Student: The target is the phosphopantetheine binding protein from Bradyrhizobium.

Target sequence: MPNSATETAAAPHAVAVPDSPVNVIVRLLKHIAERLDDVGERVSLACGVASVELEVLESFDLGDDLNDRRKALGDDLLEIEIALHGLNEVVDLINELTS

Starting minibinder: SETEAERKRRLLRSVREELGPDSKPWKRIRRWVRENPGAPVEEVARAIHRIQGEAKVEFREDGLELARIVRLVQDDPASAAANIPRLERILGRI

Predicted structure:
Amino acid sequence: MPNSATETAAAPHAVAVPDSPVNVIVRLLKHIAERLDDVGERVSLACGVASVELEVLESFDLGDDLNDRRKALGDDLLEIEIALHGLNEVVDLINELTS
Amino acid sequence: SETEAERKRRLLRSVREELGPDSKPWKRIRRWVRENPGAPVEEVARAIHRIQGEAKVEFREDGLELARIVRLVQDDPASAAANIPRLERILGRI
């Protein structure tokens, strides 16, 4: 006797299936987490590229202003990475929601 | 021996490849460069850093909002429908 009749008659979720609001939330959260992880990594790398270019542009006496900007770039990169790593908790909650 | 224009193009190509040509941060950078065509590569690099720094505040706030929404729906699944527009707005920003 199929205890899991739902396995043989599982609702078709591939196309125009009516979604419960919780299922819509889960789908949106997974999409958002993927987008944020991807965008955040690219933002962090772009900040690194800009930081390297500022260091390459350092020449004779660019003064303390450029050195301050290099330090600020490093601090900003760290803050961005902290924010992006904080999204790991969101991913974990998404996984709990979908169990 | 690389000219200023060549350095600027190389920097922008690298940033575009890393951010993606359709990303919001890249579009903001490209707009700034278009509005500042005579800017030396140093000023372009500073603008890239400034634009990305502004985005960090937005990412942190969106992450906190996402965490709040997830916990609300976990604790009260009936609240899911009311929270769909909040998620759609976050998705539209990124």

Tutor: Every structure and outcome here is predicted by a model, and none is measured.

Student: What does I48L do in the binder's third helix?

Tutor: It ranks about the same as the start, which remains the parent. The model cannot place the starting binder reliably, and the new leucine finds no consistent partner on the target.

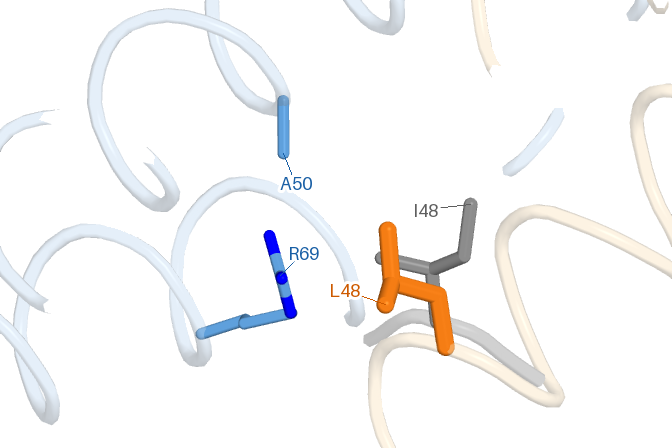
I48L near target A50 and R69, with the old side chain gray, the new one orange and target residues blue. Dashes in these pictures mark polar contacts in a single prediction; some don't hold up in repeat predictions, and the text doesn't count them.

Student: What about R46Q in helix 3 with I94Y at the binder's tail?

Tutor: The ranking hardly moves. Neither parent nor mutant docks convincingly, so there are no dependable contacts to interpret.

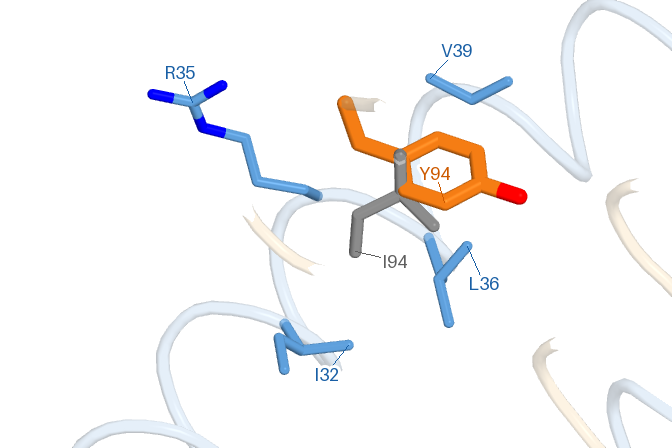
I94Y with target I32, R35, L36 and V39.

Student: And A80W, in helix 4?

Tutor: That ranks worse. Tryptophan is much bulkier than alanine, but with the placement still uncertain, contacts cannot explain the drop.

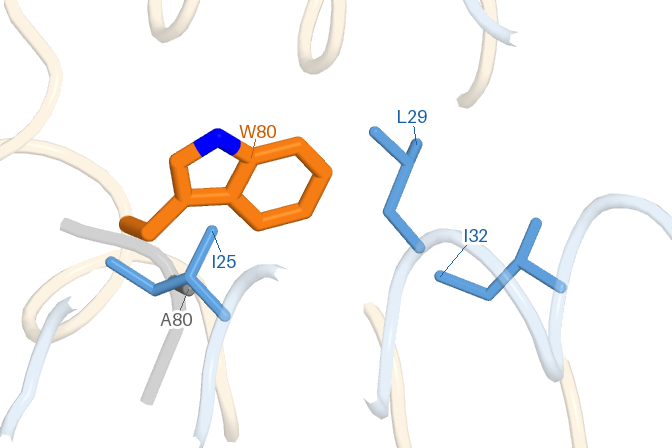
A80W with target I25, L29 and I32.

Student: How do L66P and Q74E fare together in helix 3?

Tutor: Worse than the parent, again without a trustworthy pose. Proline lacks the backbone hydrogen that helices use for bonding and may disrupt this one, though Q74E could also contribute.

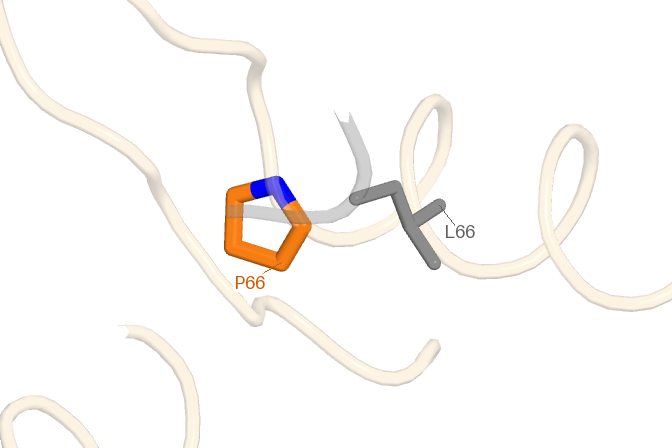
The binder around L66P.

Student: What happens with K56L, also in helix 3?

Tutor: It ranks far better and becomes the parent. The binder now has a defined position, with L56 against target V43, A83 and L84. This nonpolar patch probably welcomes leucine, whereas burying lysine's charge there would be costly.

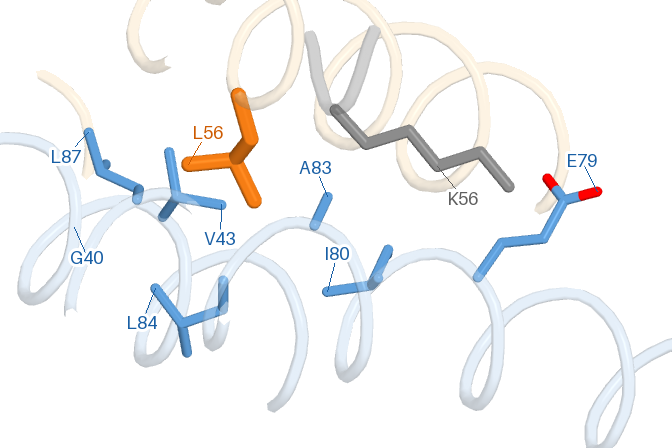
K56L among target residues including V43, A83 and L84.

Student: Further along that helix, what does G63W do?

Tutor: This mutant ranks far worse. Glycine only grazes target L36, V90 and I94, while tryptophan presses against target L36, A83 and L87. Binder L87 gains target I32, but binder V15, R46 and F59 lose target V49, L54 and L36, respectively. Such scattered losses suggest that the large ring displaces the binder.

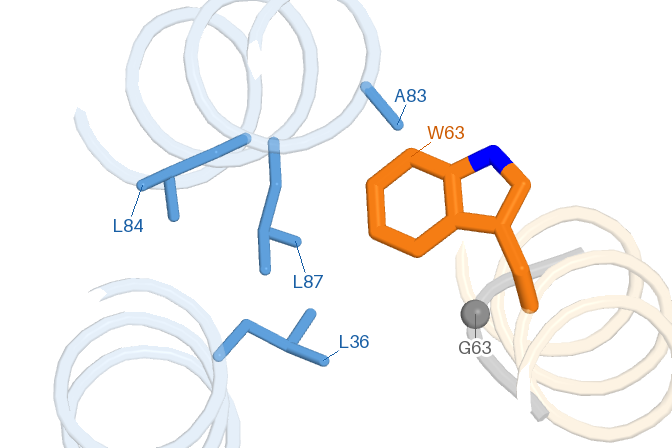
G63W with target L36, A83, L84 and L87.

Student: How about S14E, in helix 1?

Tutor: It ranks better, so E14 joins L56 in the parent. Both serine and glutamate touch target V49, and binder E42 loses target L54, so the contacts don't explain the gain. Glutamate's greater tendency to form helices is one possible reason.

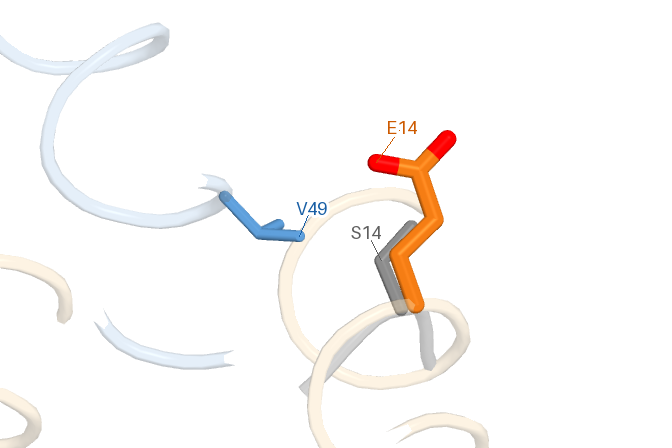
S14E beside target V49.

Student: And E18V, one turn along?

Tutor: Far worse. Valine keeps glutamate's contacts with target L45 and A46 and adds target R42, including a backbone hydrogen bond. Binder L87 also gains target I32, but binder L19, E42 and Q52 lose target V43, L57 and A46. Valine branches close to the backbone and suits helices less well, which may unsettle the wider fit.

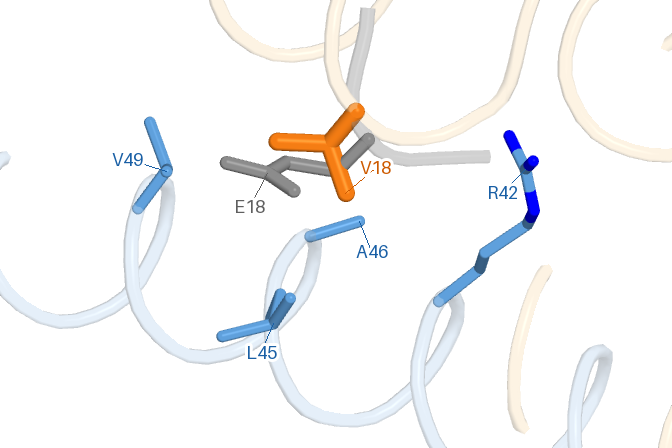
E18V with target R42, L45, A46 and V49.

Student: What comes of F59Y, in helix 3?

Tutor: It ranks level with the parent, so F59 stays. Either ring lies against target L36, V39 and L87, suggesting that the added hydroxyl is tolerated. Binder Q52 gains a hydrogen bond to the backbone of target C47, while binder Q74 loses one to that of target L97.

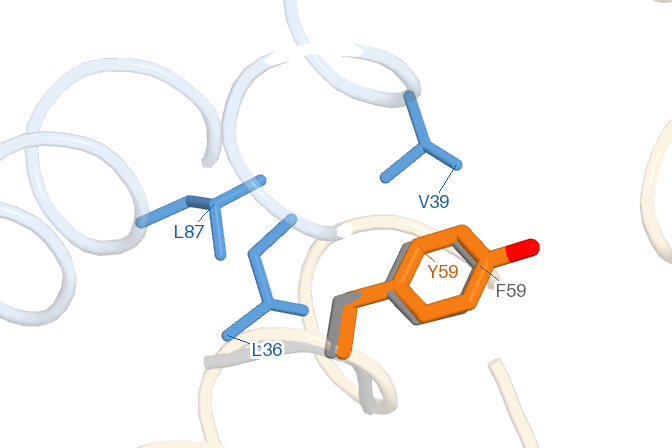
F59Y with target L36, V39 and L87.

Student: What does L56T do?

Tutor: The mutant ranks far worse. Threonine leaves leucine's patch of target V43, A83 and L84 for target D76 and L77. Binder I94 gains a backbone hydrogen bond to target R35, but binder V41, Q52 and R60 lose target E53, A46 and L87. A small polar side chain seems unable to hold the binder in register.

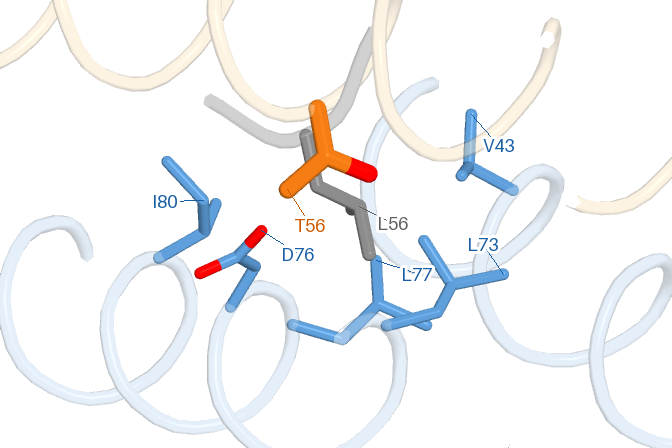
L56T with target V43, L73, D76, L77 and I80.

Student: Suppose E18K in helix 1 comes with L64F in helix 3?

Tutor: Together they rank far worse. K18 retains target L45 and A46, adding V49 and a backbone hydrogen bond to R42. F64 loses leucine's contact with target V90. Although binder L87 gains target I32, binder F59 and R60 leave target L87, and binder A67 leaves target L93. Either positive charge near target R42 or an ill-fitting ring could be responsible.

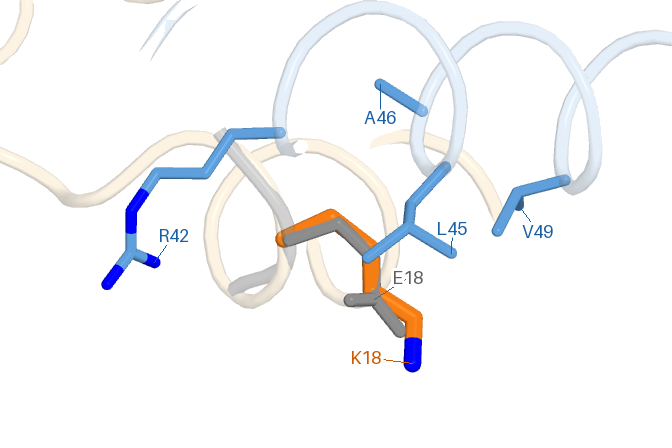
E18K with target R42, L45, A46 and V49.

Student: And I94D, at the tail?

Tutor: It ranks worse. Isoleucine rests against target R35 and L36, which aspartate merely brushes. Binder I90 loses target I32, while binder E42 regains target L54. Despite the nearby arginine, this spot appears to value nonpolar bulk over negative charge.

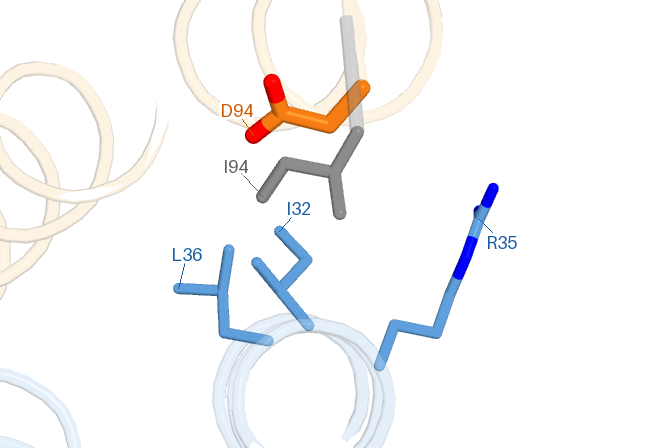
I94D with target I32, R35 and L36.

Student: What about R7W in helix 1, paired with L64K?

Tutor: The pair ranks far worse. R7's salt bridge to target E53 gives way to tryptophan contacts with target V56, L57 and F60, and K64 loses target V90. Binder L66 and L87 gain target V90 and I32, but binder V41, R46 and R60 lose target E53, L54 and L87. The missing bridge and the missing leucine are both plausible causes, and this mutant cannot separate them.

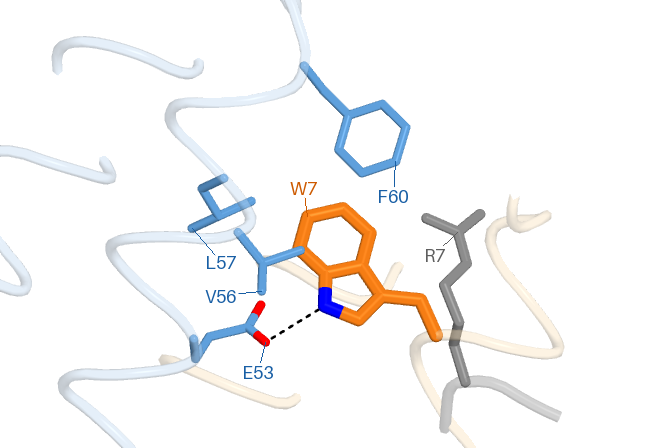
R7W with target E53, V56, L57 and F60.

Student: How does G20I fare, in the loop after helix 1?

Tutor: Far worse than the parent. A faint contact with target R42 becomes a faint one with V39, while binder E14, Q52 and A67 lose target V49, A46 and L93. Glycine may permit a turn that isoleucine cannot comfortably make, thereby positioning the helices.

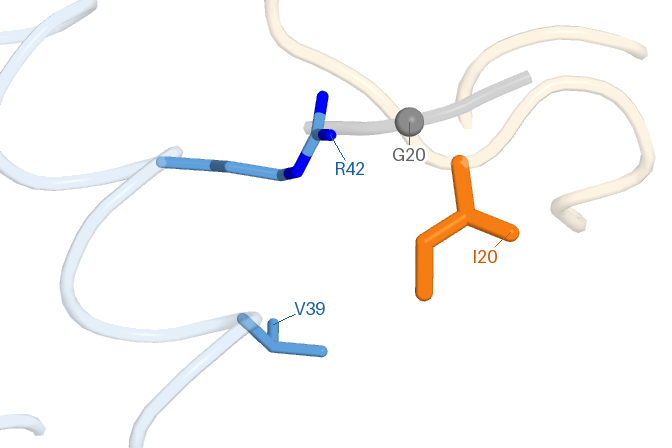
G20I with target V39 and R42.

Student: Back in helix 3, what about G63L?

Tutor: That ranks far worse too. Glycine's light contacts give way to leucine's with target L36 and I80. Binder I94 gains target I32, but binder L11, L19 and E42 lose target A50, R42 and L57. As with tryptophan, there is probably too little room.

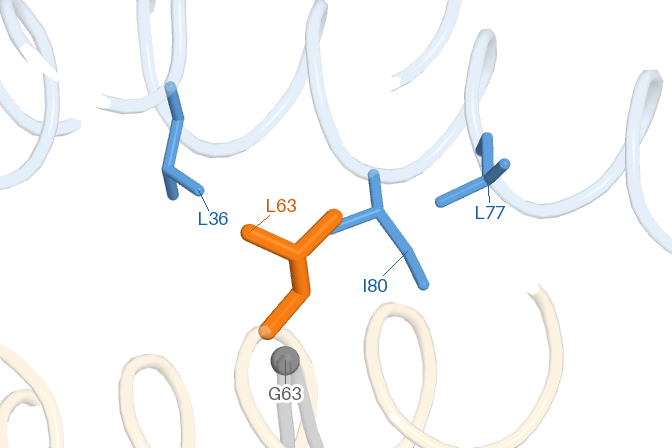
G63L with target L36, L77 and I80.

Student: And P25V in helix 2 with L66A in helix 3?

Tutor: This mutant ranks better, and both substitutions enter the parent. Proline skims target V43, and valine skims V39 as well. L66 meets target L29, I32 and I94, whereas alanine keeps only I32. Binder Q52 and L87 gain target C47 and I32, while binder H49 loses target L77, and binder F59 and R60 lose target L87. Removing proline may steady helix 2, or alanine may ease crowding, but neither is tested alone.

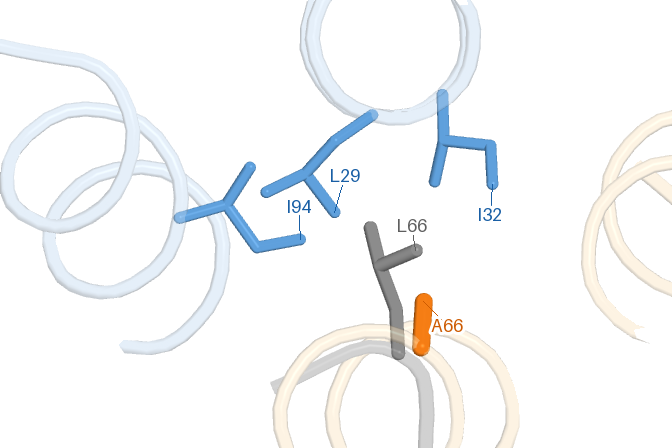
L66A with target L29, I32 and I94.

Student: What does I84W do in helix 4?

Tutor: The rank is essentially unchanged, and the parent keeps I84. Isoleucine touches target P21, V24 and I25, and tryptophan only V24, so this position seems fairly forgiving.

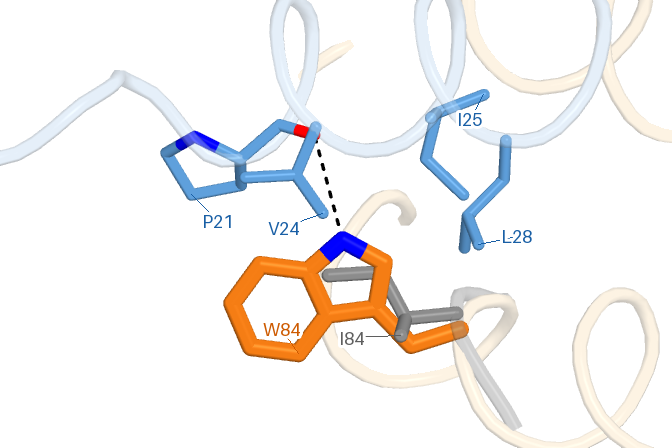
I84W with target P21, V24, I25 and L28.

Student: Which design ranks best overall?

Tutor: The one carrying S14E, P25V, K56L and L66A. It ranks far better than the start, and its interface is predicted with confidence.

Its sequence: SETEAERKRRLLREVREELGPDSKVWKRIRRWVRENPGAPVEEVARAIHRIQGEALVEFREDGLEAARIVRLVQDDPASAAANIPRLERILGRI

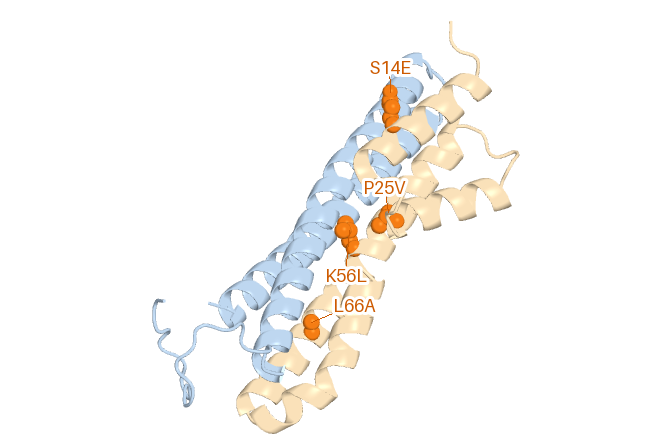
The final complex, with the target pale blue, the binder pale orange and side chains differing from the start as orange spheres.

Student: So what does this target want from a binder?

Tutor: The predictions favor nonpolar side chains laid along its helices. The clearest case is binder L56 against target V43, A83 and L84, where lysine and threonine rank far worse. They also favor glutamate at binder positions 14 and 18 and isoleucine at 94, and accept phenylalanine or tyrosine at 59. Support for binder R7, V25, L64 and A66 comes from paired substitutions only.

In the final model, binder I84, L87, I90 and L91 extend the nonpolar surface. Binder R7 and R10 form salt bridges with target E53, binder E42 with target R69, and binder R46 with target D76, while binder H49 hydrogen bonds to target C47 and S51. Most of these are not tested individually.

Finally, the predictions favor keeping glycine at binder positions 20 and 63. Avoid bulk there, valine at 18 and aspartate at 94, and judge each substitution by the whole interface, since new local contacts can come with losses far away.